A glutamate on one of the target's helices was the most distinctive residue of this site, with much of the starting antibody's second heavy-chain loop gathered around it. The target was 3-phospho-D-glycerate guanylyltransferase from a Rhizobiaceae bacterium, or possibly one domain of it. Every structure and binding outcome here came from computer prediction, and none was measured.

Target sequence: MHILIPVKQLDRGKSRLAGVLDSKARKALCRFLLDRTLRLVHGLEWRLVTADEQLLEEFGERAIADHRGDLNGALEDTIEALGEPYMILPTDLPLATKDAVAAMVASGPVAIAPDRRGEGTNALVVQKPELMRLHFGTDSFKLHCVEARSHGTEPVILTDPKLAFDLDLPQDYRAWMAVPEAEAWRRELKRLRDQDAAQTL

Starting antibody Fv: VH: EVQLAESGGGLVQPGGSLRLSCAASGFTLSKANMHWVRQVTGNGLEWVSTIYRSGKAYYSDSVKGRFTVSRENAKNALFLQINGLRAGDTAVYYCARNEDIGRVTLDLWGRGTLVTVSS VL: DIQMTQSPSSLSASLGDRVTITCRASQTIVKYLNWYQQKPGKAPKLLIYGASSLQIGVPSRFSGSGSGTDFTLTISSLQPEDFATYYCQQGIPGRPVTFGQGTRLEIK

Structure prediction before any mutation:
Amino acid sequence: MHILIPVKQLDRGKSRLAGVLDSKARKALCRFLLDRTLRLVHGLEWRLVTADEQLLEEFGERAIADHRGDLNGALEDTIEALGEPYMILPTDLPLATKDAVAAMVASGPVAIAPDRRGEGTNALVVQKPELMRLHFGTDSFKLHCVEARSHGTEPVILTDPKLAFDLDLPQDYRAWMAVPEAEAWRRELKRLRDQDAAQTL
Amino acid sequence: EVQLAESGGGLVQPGGSLRLSCAASGFTLSKANMHWVRQVTGNGLEWVSTIYRSGKAYYSDSVKGRFTVSRENAKNALFLQINGLRAGDTAVYYCARNEDIGRVTLDLWGRGTLVTVSS
Amino acid sequence: DIQMTQSPSSLSASLGDRVTITCRASQTIVKYLNWYQQKPGKAPKLLIYGASSLQIGVPSRFSGSGSGTDFTLTISSLQPEDFATYYCQQGIPGRPVTFGQGTRLEIK
């Protein structure tokens, strides 16, 4: 089982949070979420898939370049070369736990964790690469279900609230900031803002 | 003792067929992405075909429809069926290994097998 | 397809010389560039991968540099065994593999 972690360029991530976080804070949040996700998969086989040149340098062989600028295409190229069971685990699941990830990794032959609206795909496990073609984007939950069924497989749907919560819009951020699980980020954000205040004085 | 060894080349008439083999030793062939590359004498290298670990196969436009790459995991061997041979297919055929899933690096090559197409 | 253009196509040099061979890609390949050495009658041998990483067993007089579209192979002090043809190759996953046309290095 290989865990593929798609990561946007850190300075371009979470653009829809511009109304609640400045660009420095958004970059820090993207890095925080990446580091959190890596802790969830610690001890497992994982690779980043990214166009961010600094991450490619930092993570070496653990990072694979997205040269296409096309998330589905870059992931599928990797899956073809890999030829093994895989999970797609994005970094924007701030409530995800090790236990939730482990339960999903053990699911199959196709397992899908939808978003809260039942529209998108927050995580995907495929035990045989031939059972799926990737459709991340608009209506991806329905499209992934249709794809699995077209190969004679009924997908396992994982409705765990810890996997269903994706951090995308300002209301998601406010909801997350109100729960205990965001305490580490609240401390990091305070540290960052204290750093800026000291530089002004 | 990590090696690749090609065989099955020879002299064939236009329109003929050959089955090239590539035997792997010292590693598991199905754990690598495998490639066929050919070289006309005195000329450069031309990619022919790839078979990924997934089993998905790709071909250069010059051979698509005529060549078929396959592997037999029980034999730890790679094969290239080459049909409808033309004078332009005369070359040394190499098999080559790529173990990295993040890039295509051909770190192990066989000795090559010569295919000669003559009228 | 990504076209790879090597320069020069042939080169004569004396023992001990510093030799440089260049490779240009028709579009950016980041650092997905490999260099191979091929001696007459032999299979190609990987020298450098990832533009600048030296393959195990390759002498330290070989080095590679570059990123994006322009790449260089350097032999710092030419030895008799370095008489060969050199190829660059782009290694971007999910694209057809392409090689440069080769550079023949002859000892003067």

HC and LC mark the binder's heavy and light chains, each numbered sequentially, and residues without a prefix belong to the target. The glutamate was E80, contacted by HC Y52, S54, K56 and Y58. At each step, a script made replacements in the template, meaning the best design so far.

Step 1. With HC S54H in CDR-H2, the complex was predicted to be far less stable. The serine had nestled against E80 and hydrogen-bonded to its backbone. The variant could not be docked reliably, so crowding by the ring was only an inference. The template stayed.

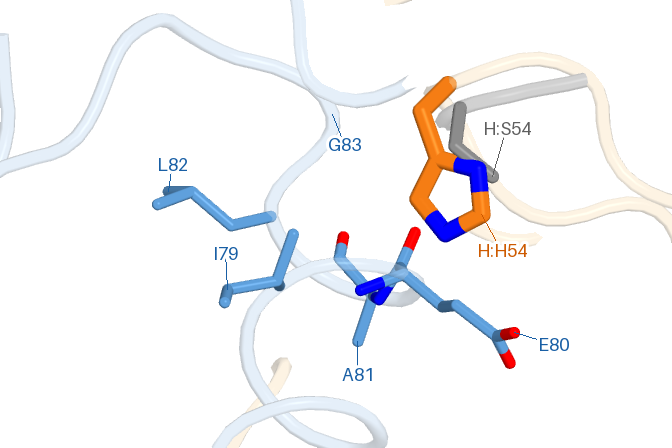
HC S54H laid onto the earlier pose near E80 and A81, with the old side chain gray, the new one orange and target residues blue. The close-ups each come from a single predicted structure, whose polar contacts are dashed; the text goes by what most predictions agree on, which may be fewer bonds.

Step 2. LC G94R/R95F, in CDR-L3, was predicted to strengthen binding. The glycine had only grazed R68 and D77, whereas LC R94 lay against H67. LC F95 made no lasting contact, giving up the arginine's brush with H67. Elsewhere, HC R103 gained a hydrogen bond to the G60 backbone, although HC Y58 and I101 lost some packing. Longer reach at LC 94 may have helped, but neither replacement was tested alone. Both entered the template.

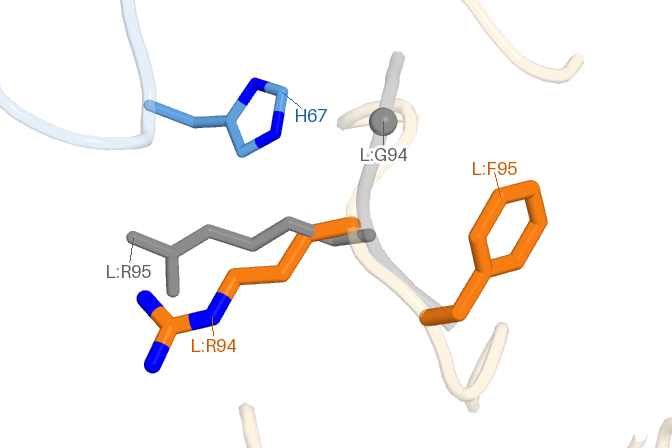
LC G94R/R95F beside H67, with the old binder laid onto the new pose.

Step 3. HC E99R/LC P93F improved predicted binding. In CDR-H3, a glutamate with no stable partner became an arginine salt-bridged to E61, a sensible charge match. In CDR-L3, the proline had only skimmed H67, while phenylalanine spread over I64, D77, T78 and A81. Either gain could have explained the result, and both replacements were kept.

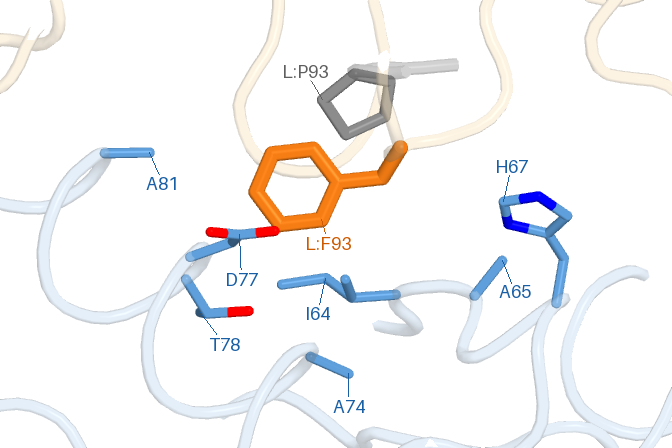
LC P93F near I64, D77, T78 and A81.

Step 4. Engineered into the template, LC I92S loosened predicted binding. This CDR-L3 isoleucine had covered A65 and H67, but serine reached only H67, and neighboring LC F93 came away from D77 and T78. A new salt bridge from HC D100 to R47 evidently did not make up for the lost packing. The isoleucine stayed.

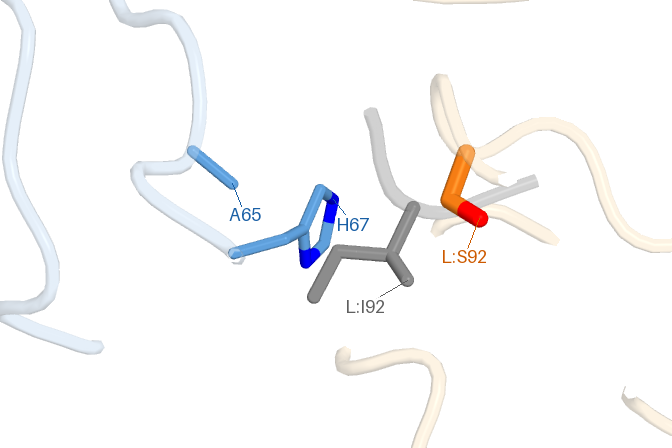
LC I92S beside A65 and H67.

Step 5. The expected effect of LC Q27L/F93V on affinity was detrimental. In CDR-L1, LC 27 lost its faint touch on H67. Valine at LC 93 met H67 instead of the patch that phenylalanine had covered, while LC I92 and R94 both left H67. The rearranged CDR-L3 was the likelier cause, though the pair was not separated. Neither was kept.

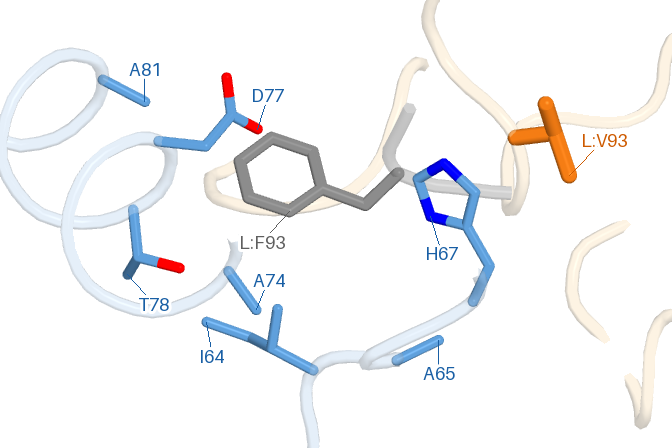
LC F93V near I64, H67, D77 and T78.

Step 6. For mutant LC F93I, predicted binding was greatly diminished. Isoleucine held none of the ring's contacts, and HC S54 lost hydrogen bonds to E80, even as HC K56 and Y58 gained polar contacts there. Hydrophobicity alone was apparently not enough; a side chain branched next to the backbone, as in valine too, may have suited this loop poorly. The template was unchanged.

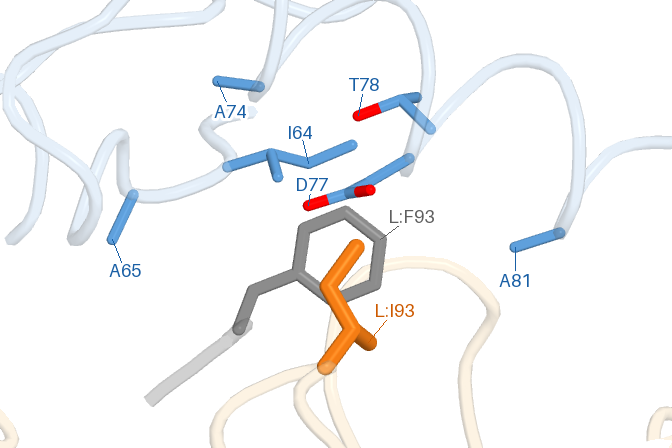
LC F93I near I64, D77, T78 and A81.

Step 7. With HC Y52N/R53H/S54Y/G102S, the complex was predicted to be less stable. Asparagine gave up the tyrosine's packing on E80 and A81. Histidine still held L82 but lost the arginine's salt bridge to E84. HC Y54 lay across E80, L82 and G83 without the serine's backbone-to-backbone bond, and HC S102 settled against I64 in CDR-H3. The whole pose shifted, so no single replacement could be blamed. All were dropped.

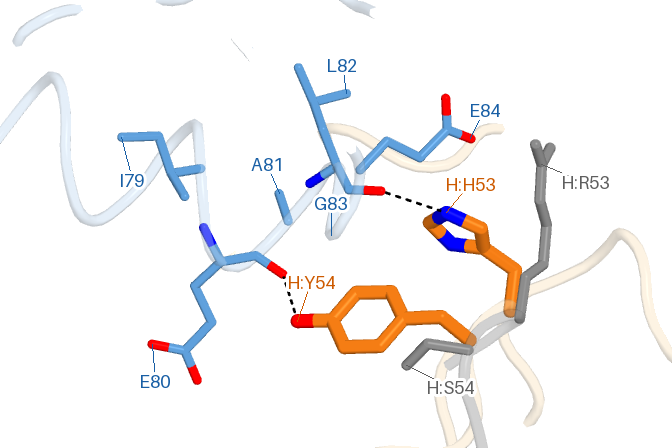
HC S54Y/R53H near E80, L82, G83 and E84, with the old binder laid onto the new pose.

Step 8. In the computational screen, HC N33G/R103Q/LC F93G/F95R was predicted to strengthen binding. Much was surrendered: HC 33 in CDR-H1 released A81, HC 103 lost its hydrogen bonds to the G60 and A63 backbones, and LC 93 only brushed the surface. In return, the restored LC R95 formed a salt bridge with D77, LC R94 hydrogen-bonded to T78, and LC Y32 packed against L56. Glycine perhaps gave the neighboring arginines room and flexibility to reach the acidic helix. The set became the template, with the credit undivided.

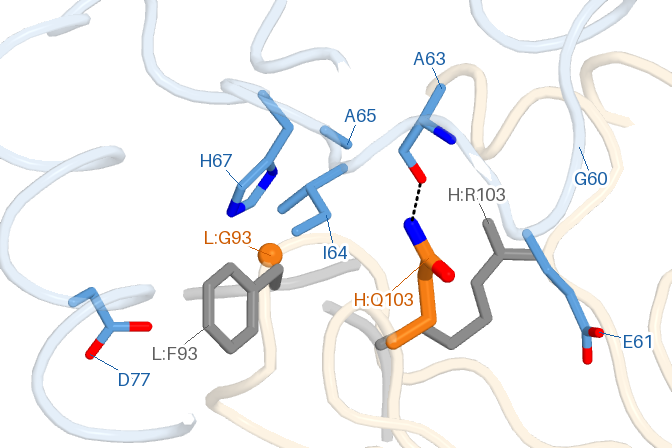
LC F93G and HC R103Q near G60, A63, I64 and D77.

Step 9. HC S54F/R99G/LC Q27H/Y32N sharply weakened predicted binding. No trustworthy pose emerged, leaving only the old contacts to reason from. HC S54 had gripped the E80 backbone, HC R99 had paired with E61, and LC Y32 in CDR-L1 had rested on L56 and bonded to the G60 backbone. LC Q27 had held nothing steadily. Any of the first three positions might have accounted for the loss, and the template stood.

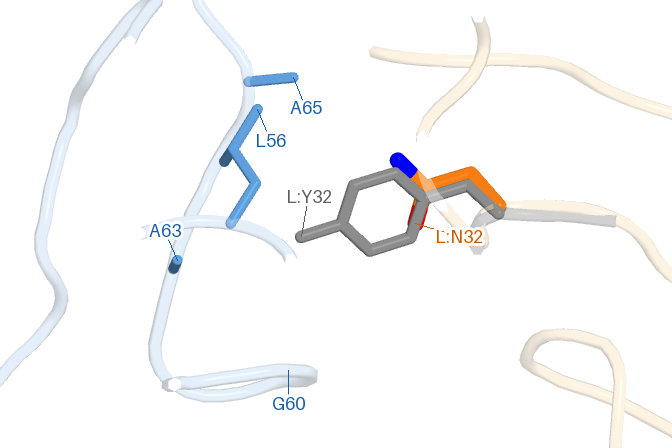
LC Y32N laid onto the earlier pose near L56, G60, A63 and A65.

Step 10. Introduced into the template, HC R53L severely loosened predicted binding. The arginine had both leaned on L82 and formed a salt bridge with E84. Leucine could supply nonpolar surface but no charge, and the variant found no dependable pose. Together with the histidine in step 7, this suggested a need for a long, positive side chain. The arginine stayed.

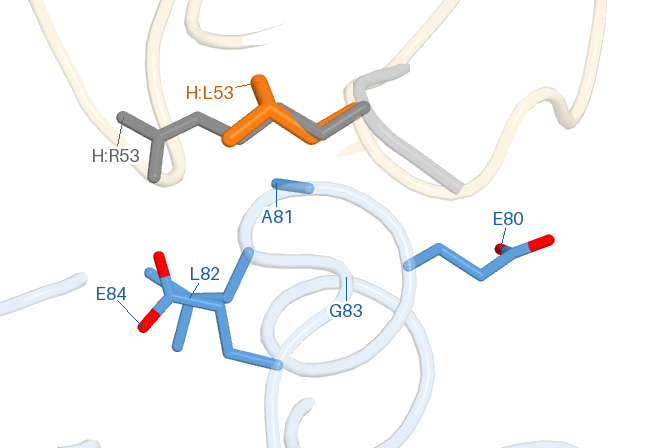
HC R53L near L82 and E84.

Step 11. The expected effect of HC K56N/D100F/LC T28N/I92N on affinity was strongly detrimental. HC K56 had lain against E80, HC D100 had paired with R47 despite sitting near the like-charged E61, and LC I92 had covered A65 and H67. LC T28 had merely grazed E53. The variant's placement was too uncertain to read new contacts, but lost packing and a lost charge pair were plausible causes. None was carried forward.

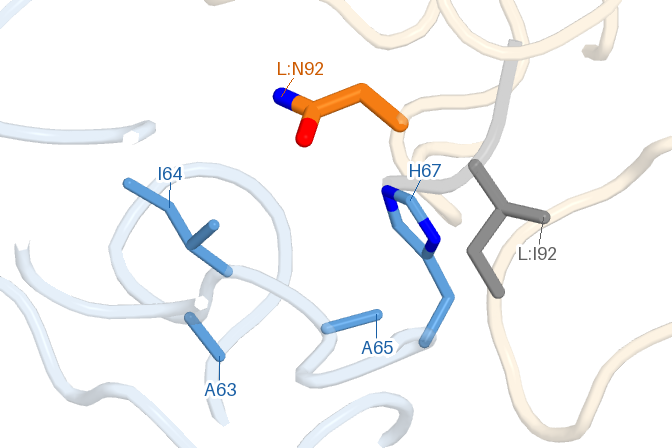
LC I92N near A65 and H67.

Step 12. For mutant LC G93R, predicted binding was much diminished. The glycine had skirted A65, H67, R68 and D77. Arginine scarcely reached H67, and LC R94 lost its salt bridge to D77 and its hydrogen bond to T78. The added side chain seemed to unsettle its neighbor without finding a partner of its own, so glycine remained.

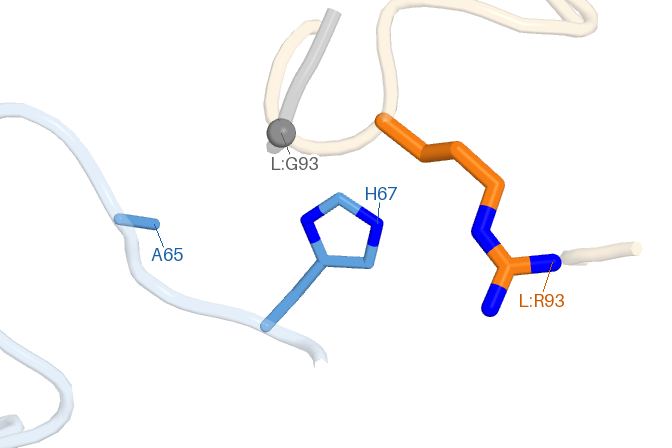
LC G93R beside A65 and H67.

Step 13. With HC Y52W, the complex was predicted to be more stable. The tyrosine had hydrogen-bonded to D77 and touched E80 and A81, whereas tryptophan packed only on A81. Its own contacts therefore did not explain the gain. However, HC R53 closed onto A81 and HC I101 onto I64 and A81, suggesting a snugger nonpolar cluster. The replacement joined the template.

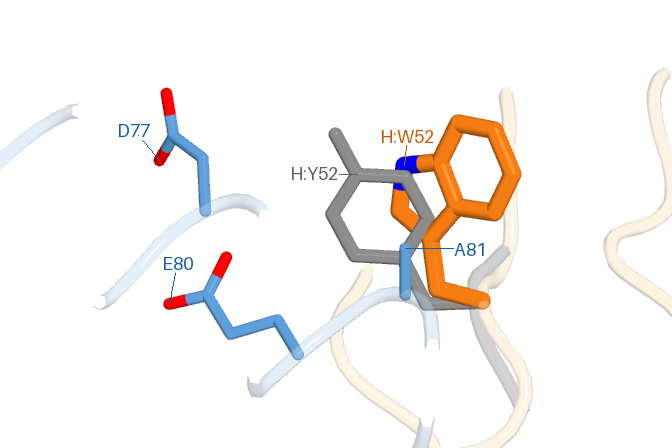
HC Y52W near D77, E80 and A81.

Step 14. HC G102F/LC R95T was predicted to weaken binding greatly. Where glycine had hardly met I64, phenylalanine pressed on R47, I64, T78 and L82, but HC D100 and I101 both lost R47. Threonine abandoned the arginine's salt bridge to D77 and its backbone bond to R68, although LC R94 took up D77. The ring may have displaced its neighbors, or the missing arginine may have mattered more. Neither replacement was kept.

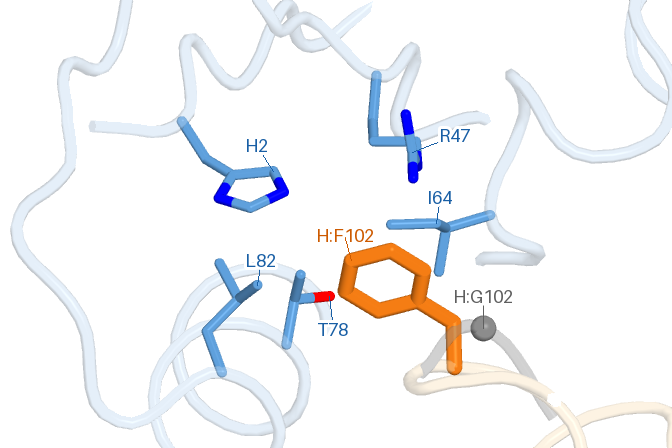
HC G102F near R47, I64, T78 and L82.

The best design was thus the template from step 13, carrying HC N33G/Y52W/E99R/R103Q and LC P93G/G94R. It was predicted to bind far better than the start, with a confidently modelled interface.

Final sequence: VH: EVQLAESGGGLVQPGGSLRLSCAASGFTLSKAGMHWVRQVTGNGLEWVSTIWRSGKAYYSDSVKGRFTVSRENAKNALFLQINGLRAGDTAVYYCARNRDIGQVTLDLWGRGTLVTVSS VL: DIQMTQSPSSLSASLGDRVTITCRASQTIVKYLNWYQQKPGKAPKLLIYGASSLQIGVPSRFSGSGSGTDFTLTISSLQPEDFATYYCQQGIGRRPVTFGQGTRLEIK

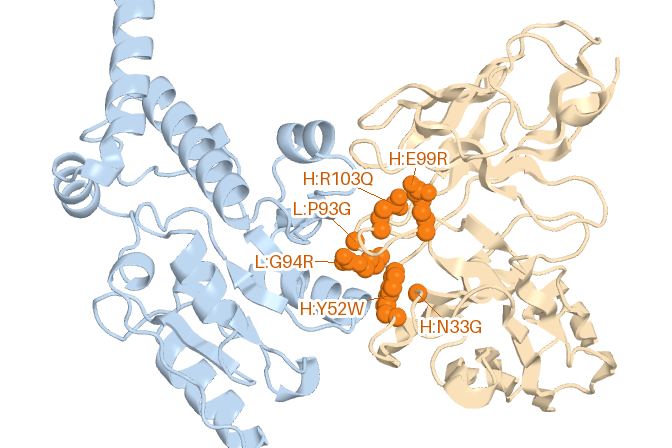
The whole final complex, with the target pale blue, the binder pale orange and side chains that differ from the start as orange spheres.

For this target, the predictions favored complementary charges around a nonpolar center. Arginines at HC 53, HC 99 and LC 95 met E84, E61 and D77, while HC D100 answered R47 and LC R94 reached T78. HC W52 and I101 covered A81, with the isoleucine extending to I64 and L82. LC I92 supplied nonpolar bulk over A65 and H67, and LC Y32 an aromatic ring over L56. E80 was best served by a small serine at HC 54, backed by HC K56 and Y58. LC 93 accommodated phenylalanine or glycine, depending on its neighbors.

The predictions disfavored rings at HC 54, loss of the arginine at HC 53, small polar residues at LC 92, and isoleucine, arginine or probably valine at LC 93. Several of these preferences rested on combined replacements; the firmest came from single ones at HC 52, 53 and 54 and LC 92 and 93.